The surface this binder covers is a helix and the loop that leads into it, on a ketosteroid isomerase-related protein from Bradyrhizobium. Greasy leucines sit among positively charged lysines and arginines, and the loop offers backbone groups for hydrogen bonding. The binder is an 87-residue minibinder.

The target sequence: MPSHVDLAKLFLNILGSGNLSSLKDIFSEDIRIEYPGLRAVTGSGKVVLLLKRIFSQFETLRFEALDFIQDGEKLCVTWKNDGRLKTGDAFRNEGATVLHIKNGAIDYVSDYFKYDRKDTQP

The starting binder: GLPPDLELLELSEEEAEKLKGMSEEELAEYFKEKYPDLDPGDVYLAVAKDEDKGVLVLFIVAADDGELHVFKFPEEDAEEIYEEFEA

Every structure here is a computed model of the two proteins together, and every outcome is a prediction drawn from such models, with nothing measured.

At the start, binder Phe59, Phe71 and Phe73 lie against the target helix, between them covering Leu49, Leu50, Lys52 and Arg53. Binder Ala62 and Asp64 pair backbone to backbone with Arg39 and Gly37 in the target loop, while a loop near the binder's N-terminus meets target Gly45 and Lys46. Each round applies its edits to the best design so far, initially this one.

What is the verdict on Glu24Ala + Val61Ala + Ala62Glu: tighter, looser or the same? Looser, by prediction. These edits remove binder Glu24's salt bridge to target Arg53, shorten the valine resting on target Leu38, and put an acid beside target Arg39. That last pairing looks attractive on paper, but the model finds no reliable placement for the variant, and the edits are dropped.

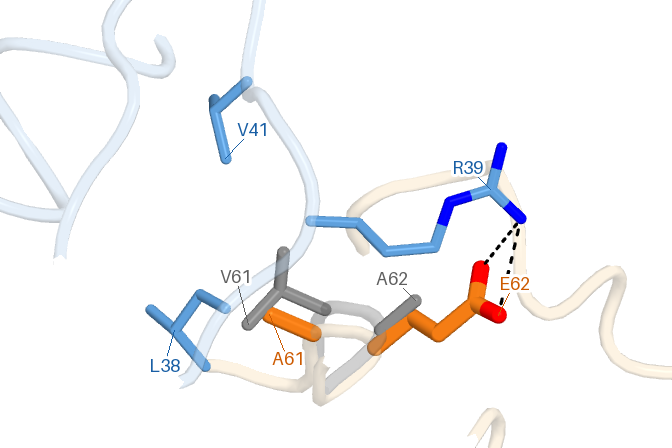
Binder edits Ala62Glu and Val61Ala near target Leu38, Arg39 and Val41, with old side chains in gray, new ones in orange and target residues in blue. Here and below, any dashes link polar atoms that lie close in one sampled model; the text goes by what most predictions agree on, which may be fewer bonds.

What should Asp5Gly + Leu45Ile + Phe73Pro do to target engagement? Probably weaken it greatly. Binder Phe73 sits in a loop against target Leu49, Lys52 and Arg53, and proline offers less surface while constraining the backbone. Glycine may also loosen the loop where binder Asp5 hydrogen-bonds to target Lys46. With no dependable complex to inspect, both explanations are inferences.

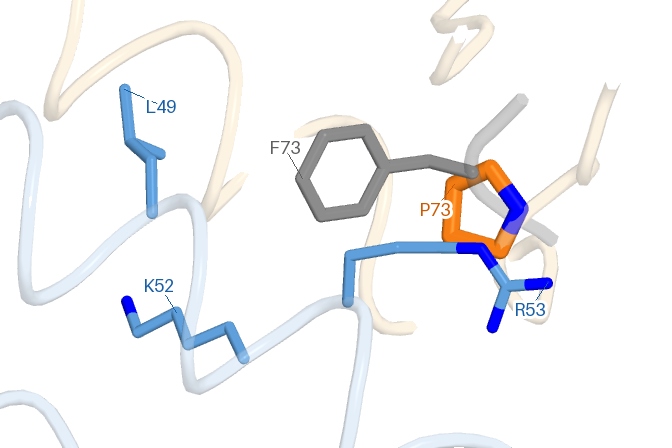
Binder edit Phe73Pro beside target Leu49, Lys52 and Arg53.

Does Ala63Leu + Asp64Gly + Asp77Tyr hurt binding? Yes, predicted binding suffers badly. Binder Ala63 and Asp77 only graze the target, but Asp64 lies against target Gly37 and Leu38. Glycine could still make the backbone bond to Gly37, though its flexibility may make that geometry costlier to hold. The variant's position on the target is left uncertain.

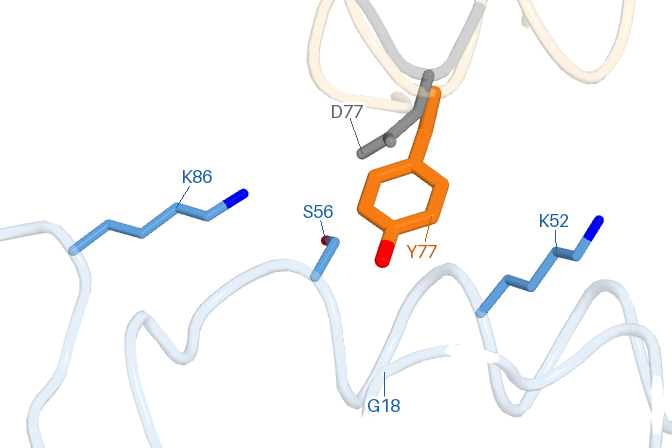
Binder edit Asp77Tyr with target Lys52, Ser56 and Lys86.

Would I regret ordering Glu24Lys + Leu45Phe + Ala62Val? Probably, as computed binding gets far worse. Lysine on the binder's second helix turns an attraction to target Arg53 into a likely repulsion. The other edits add bulk to binder strands near target Leu49 and Arg39. No convincing complex forms in the model, and the blame cannot be divided.

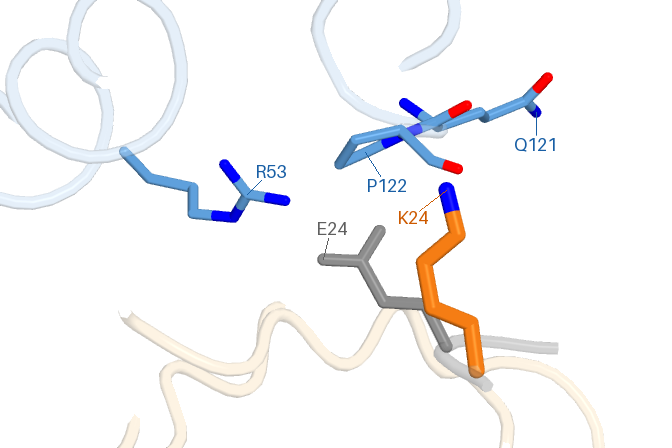
Binder edit Glu24Lys with target Arg53, Gln121 and Pro122.

At a best estimate, does Asp5Tyr + Ala62Ile + His69Tyr strengthen, weaken or preserve binding? It weakens it sharply, by this estimate. The three original binder residues touch target Lys46, Arg39 and Leu38 respectively, and each replacement is larger. Crowding is plausible, though the modelled arrangement is too uncertain to show it.

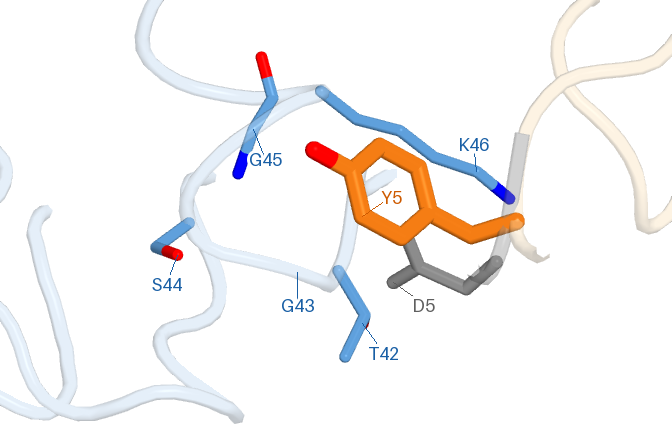
Binder edit Asp5Tyr beside the target stretch from Thr42 to Lys46.

Is binding tighter, looser or the same with Leu38Ile + Ala62Phe + Asp64Glu? Looser, in the model. The binder's own residue 38 has no lasting target contact in either form. Binder Phe62 and Glu64 keep the backbone bonds to target Arg39 and Gly37, a reminder that such bonds can survive a change of side chain. Binder Leu45 gains contact with target Leu49 while binder His69 loses target Leu38, an exchange that does not clearly explain the decline.

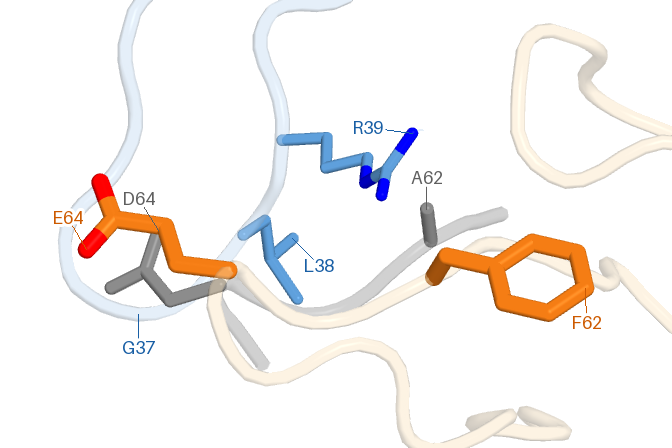
Binder edits Asp64Glu and Ala62Phe along target Gly37, Leu38 and Arg39.

How is engagement likely to change with Val43Tyr + Ala62Leu + Ala63Tyr? It is expected to become much weaker. Binder Val43, on the second strand, fits against target Val41 and Lys46, and the two alanines lie along the target loop. Three larger side chains may keep the backbones from approaching each other, and the model cannot place this binder with any assurance.

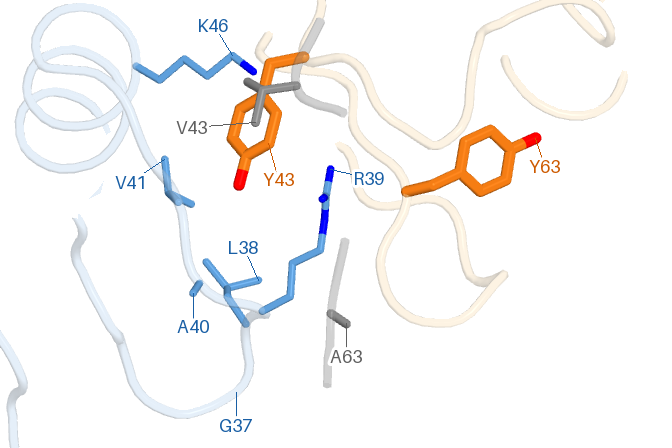
Binder edits Val43Tyr and Ala63Tyr with target Gly37 through Val41 and Lys46.

Does Pro40Gln + Asp64Ser + Gly66Trp harm binding? Yes, the prediction is worse. Binder Ser64 keeps the backbone bond to target Gly37 but gives up the aspartate's packing against Gly37 and Leu38, and binder Gln40 loses the proline's light touch on target Arg39. There are gains too: binder Trp66 leans on that arginine, binder Asp39 hydrogen-bonds to it, and binder Asp42 forms a salt bridge with target Lys46. New contacts evidently do not guarantee a better design.

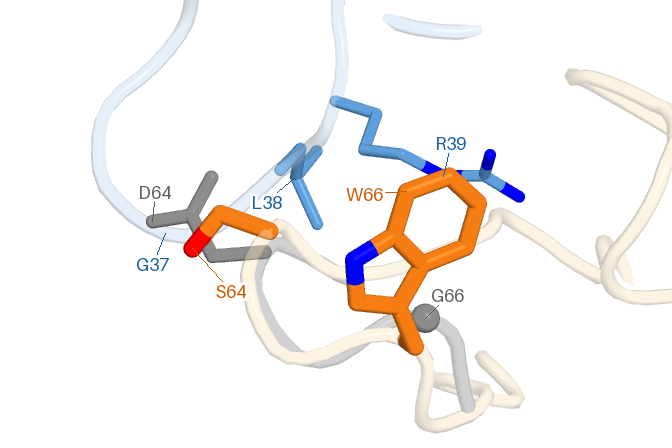
Binder edits Asp64Ser and Gly66Trp near target Gly37, Leu38 and Arg39.

Is Ala62Tyr + Ala63Asn + Asp77Glu an order I would regret? Probably, because modelled binding gets worse. Binder Tyr62 retains the backbone bond to target Arg39 but no longer rests against it, and Asn63 and Glu77 make only glancing contact. The unedited binder Asp64 loses both its bond and its packing with target Gly37, which suggests that changing its neighbours disturbs the pairing with the target loop.

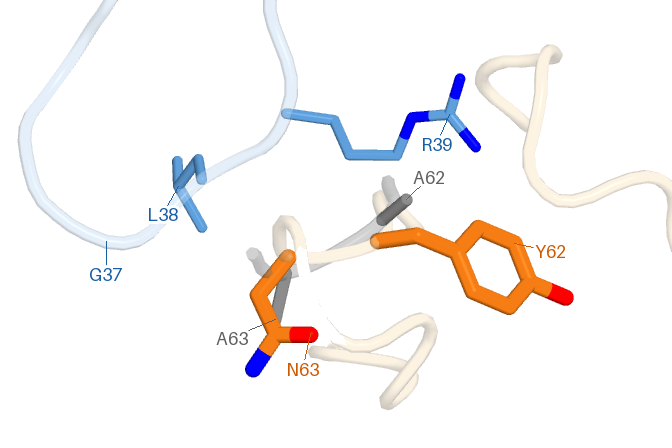
Binder edits Ala62Tyr and Ala63Asn beside target Gly37, Leu38 and Arg39.

Would you expect Pro3Ala + Phe59Asp + Phe73Tyr to strengthen, weaken or preserve binding? The estimate is a large weakening. Binder Phe59, on the third strand, covers target Leu49 and Leu50, and aspartate would press a charge against those oily side chains. That is a likely cause, but binder Pro3, which touches target Gly45, and Phe73 change too, and there is no trustworthy pose to examine.

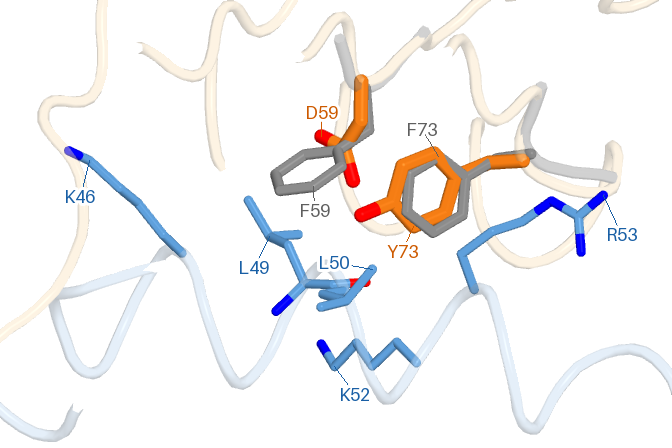
Binder edits Phe73Tyr and Phe59Asp, laid onto the earlier design's pose, with target Leu49, Leu50, Lys52 and Arg53.

Tighter, looser or unchanged: where does Asp5Trp + Ala62Trp + Phe71Gln land? Far looser, as computed. Binder Phe71, on the fourth strand, spans the target's loop and helix by touching Leu38, Leu50 and Arg53. Polar glutamine is a poor substitute for that ring, and the tryptophans may be hard to fit near target Lys46 and Arg39. No clear binding mode emerges.

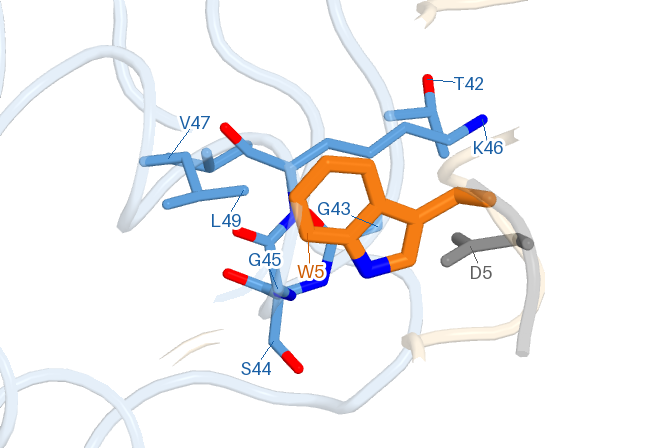
Binder edit Asp5Trp, overlaid on the earlier design's pose, near target Thr42 through Val47 and Leu49.

What does Asp5Ala + Leu6Phe + Leu45Ile mean for engagement? Weaker engagement is predicted. The binder shifts on the target: Ala5 now meets target Arg39 instead of Lys46, Phe6 spreads across target Val41, Lys46 and Leu49, and Ile45 settles onto Leu49. Other contacts form as well, but binder Pro3 leaves target Gly45, binder Val43 leaves target Val41, and binder Glu24 loses its salt bridge to target Arg53. The shift seems to cost more than it returns.

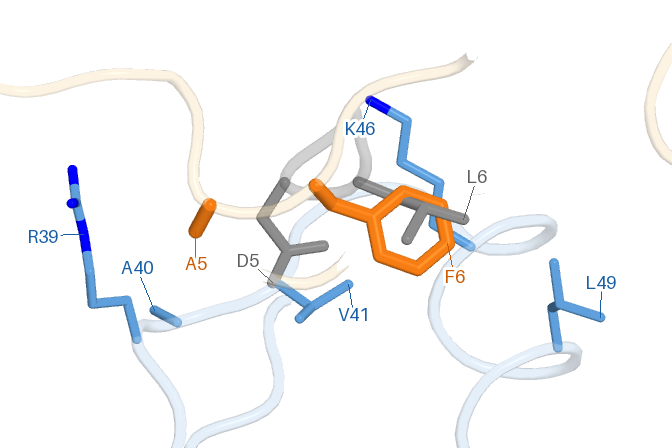
Binder edits Leu6Phe and Asp5Ala, with the old binder laid onto the new pose, near target Arg39, Val41, Lys46 and Leu49.

Does binding suffer with Leu6Ile + Leu45Ser + Phe73Lys? Yes, severely, according to the prediction. Isoleucine reshapes the binder's contact with target Lys46, and serine puts a polar group near target Leu49. Lysine replaces the binder's aromatic ring with a positive charge beside target Lys52 and Arg53. Lost packing, perhaps worsened by repulsion, could explain why the model settles on no firm pose.

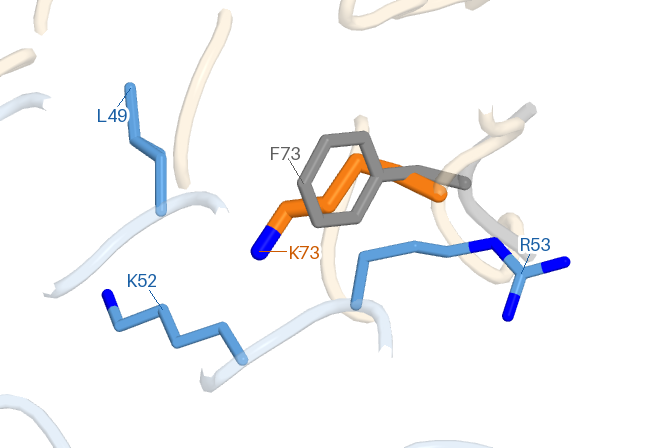
Binder edit Phe73Lys, placed on the earlier design's pose, with target Leu49, Lys52 and Arg53.

Would I be sorry to have ordered Phe71Asn + Phe73Trp + Asp77Glu? Probably, since predicted binding falls a long way. Binder position 73 stays aromatic and position 77, near target Ser56, stays acidic. The most drastic change is the small, polar asparagine where a ring covered target Leu38 and Leu50. It is a natural suspect, although the complex is too uncertain to clear the tryptophan.

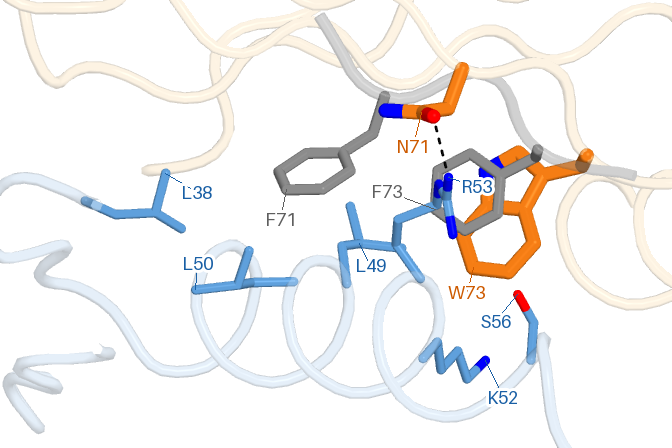
Binder edits Phe73Trp and Phe71Asn with target Leu38, Leu49, Leu50, Lys52 and Arg53.

What is the best estimate for Asp5Leu + Lys72Ala + Phe73Ala: binding strengthened, weakened or preserved? Greatly weakened, by this estimate. Binder Asp5 and Lys72 use their backbones to bond to target Lys46 and Arg53, which the replacements could do in principle. Alanine cannot supply the broad surface of binder Phe73, however, and that may be why no credible complex appears.

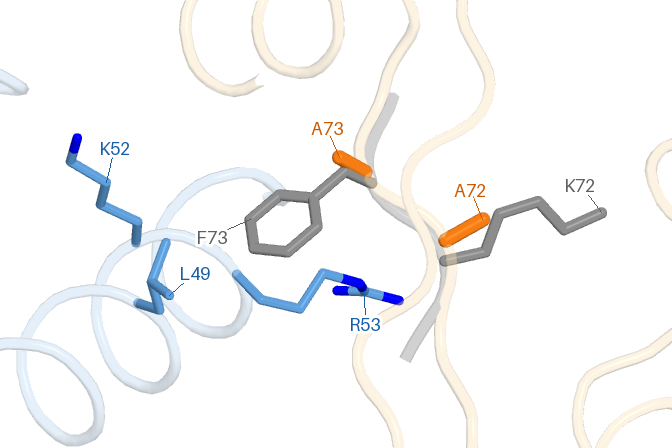
Binder edits Phe73Ala and Lys72Ala, superimposed on the earlier design's pose, beside target Leu49, Lys52 and Arg53.

Does Ala63Asp + Phe71Glu + Phe73Glu come out tighter, looser or the same? Much looser, in the prediction. Adding acids near target Arg39, Lys52 and Arg53 sounds like good charge matching, yet the binder ends up without a reliable pose. The lost rings touched target leucines as well, and lysine and arginine have long hydrocarbon stems, so this positive patch probably needs nonpolar cover.

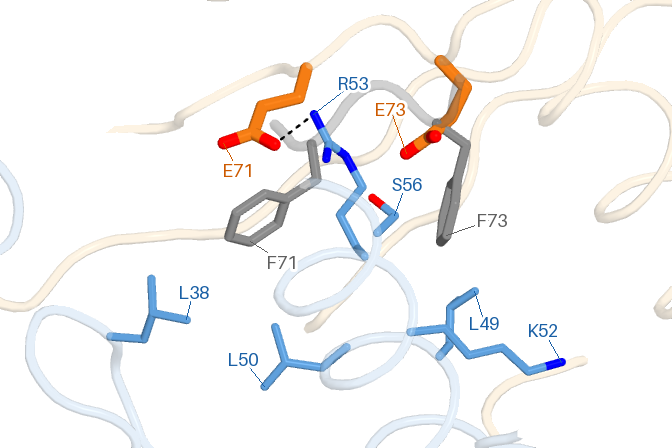
Binder edits Phe71Glu and Phe73Glu near target Leu38, Leu49, Leu50, Lys52 and Arg53.

What consequence would Asp5Met + Phe59Asn + Asp64Ser have for engagement? A steep drop is predicted. The edits remove binder acids beside target Lys46 and Gly37 and set a polar amide opposite target Leu49 and Leu50. As with aspartate at binder position 59, the docking is uncertain, hinting that even uncharged polar groups fit poorly there. The starting binder is still the best design so far.

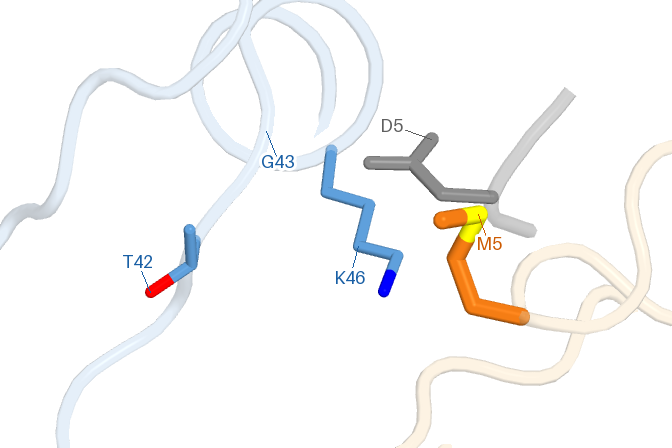
Binder edit Asp5Met, laid onto the earlier design's pose, with target Thr42, Gly43 and Lys46.

Does Pro4Lys + Phe59Leu + Phe85Tyr hurt binding? No, it is predicted to help. Binder Leu59 rests on target Leu50, where the phenylalanine covered both Leu49 and Leu50, and binder Pro3 picks up contact with Leu49. Unlike aspartate or asparagine, leucine keeps this spot hydrophobic, and its smaller size may let the surfaces settle together. Binder positions 4 and 85 make no consistent target contact before or after, but could act through the fold, so no single edit gets the credit. All three are carried forward in the best design so far.

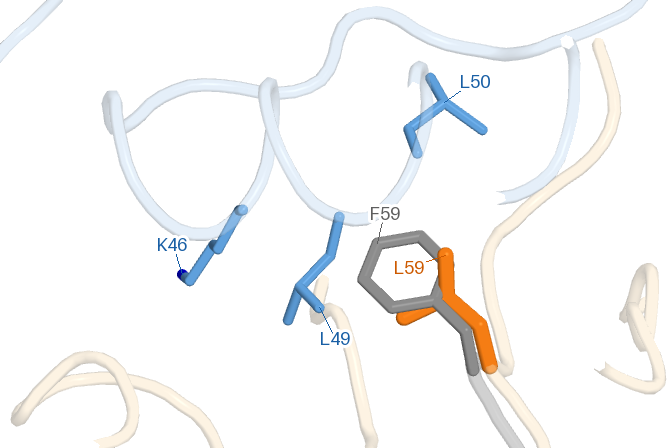
Binder edit Phe59Leu with target Lys46, Leu49 and Leu50.

Would I regret ordering Leu6Val + Val57Ala + Lys72Arg? No, computed binding improves. In the best design so far, binder Leu6 only brushes target Lys46 and Leu49, whereas the shorter Val6 sits against both and against Gly45. Binder Arg72 keeps the backbone bond to target Arg53, and position 57 still has no stable target contact.

Nearby, binder Asp5 trades a salt bridge with target Lys46 for packing on target Gly45 and a hydrogen bond to its backbone, and binder Asp42 pairs with the lysine instead. Binder Pro3 and His69 lose touch with target Leu49 and Leu38 respectively. A better-seated N-terminal loop is a reasonable reading, though the edits are not tested separately. All three are kept.

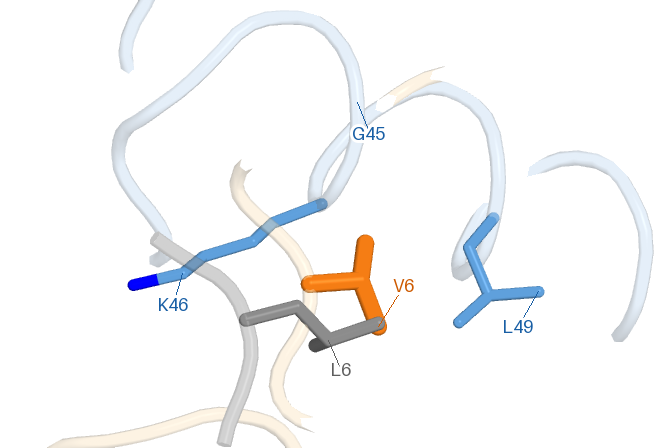
Binder edit Leu6Val beside target Gly45, Lys46 and Leu49.

The best design overall carries Pro4Lys + Leu6Val + Val57Ala + Phe59Leu + Lys72Arg + Phe85Tyr. Its predicted binding is far better than that of the starting binder, and its interface is modelled with confidence.

The final sequence: GLPKDVELLELSEEEAEKLKGMSEEELAEYFKEKYPDLDPGDVYLAVAKDEDKGVLALLIVAADDGELHVFRFPEEDAEEIYEEYEA

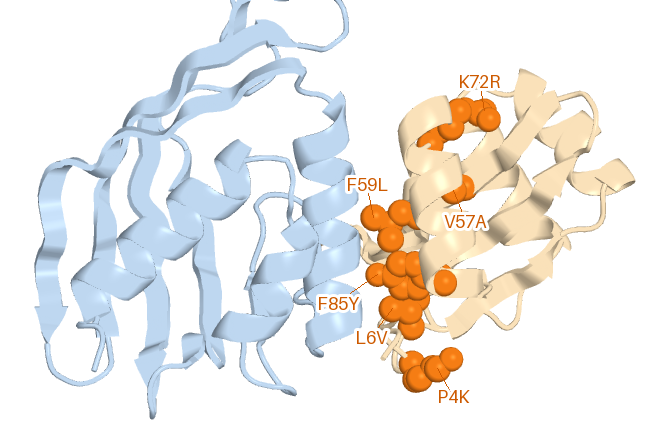
The whole final complex, with the target in pale blue, the binder in pale orange and the side chains that differ from the start as orange spheres.

What the predictions favor on this target is, first, hydrophobic cover for its helix. In the final model, binder Leu59 reaches target Leu49, Leu50 and Arg53, with binder Val6, Leu45, Phe73 and Tyr85 also gathered around Leu49. Binder Phe71 and Phe73 both lie against target Arg53. Leucine at 59 with phenylalanine at 71 and 73 is the favored combination. Every variant with a polar residue at 59 or 71, or any replacement at 73, even an aromatic one, fares far worse, although each carries other edits too.

The target loop calls for backbone pairing, supplied by binder Ala62 and Asp64 to target Arg39 and Gly37, with binder Val61 and Val43 resting on target Leu38 and Val41. The predictions favor keeping binder positions 62 and 63 small, since no variant that enlarges them improves, even when the backbone bonds survive. At target Gly45 and Lys46, they favor a binder loop that retains Pro3 and Asp5 and has a compact valine at position 6.

Charge appears to belong around the rim, where binder Glu24, Asp42, Asp77 and Glu84 pair with target Arg53, Lys46, Lys86 and Lys52 respectively. The predictions favor keeping those acids around a nonpolar centre, and they argue against moving charge into that centre or adding bulk along the paired backbone.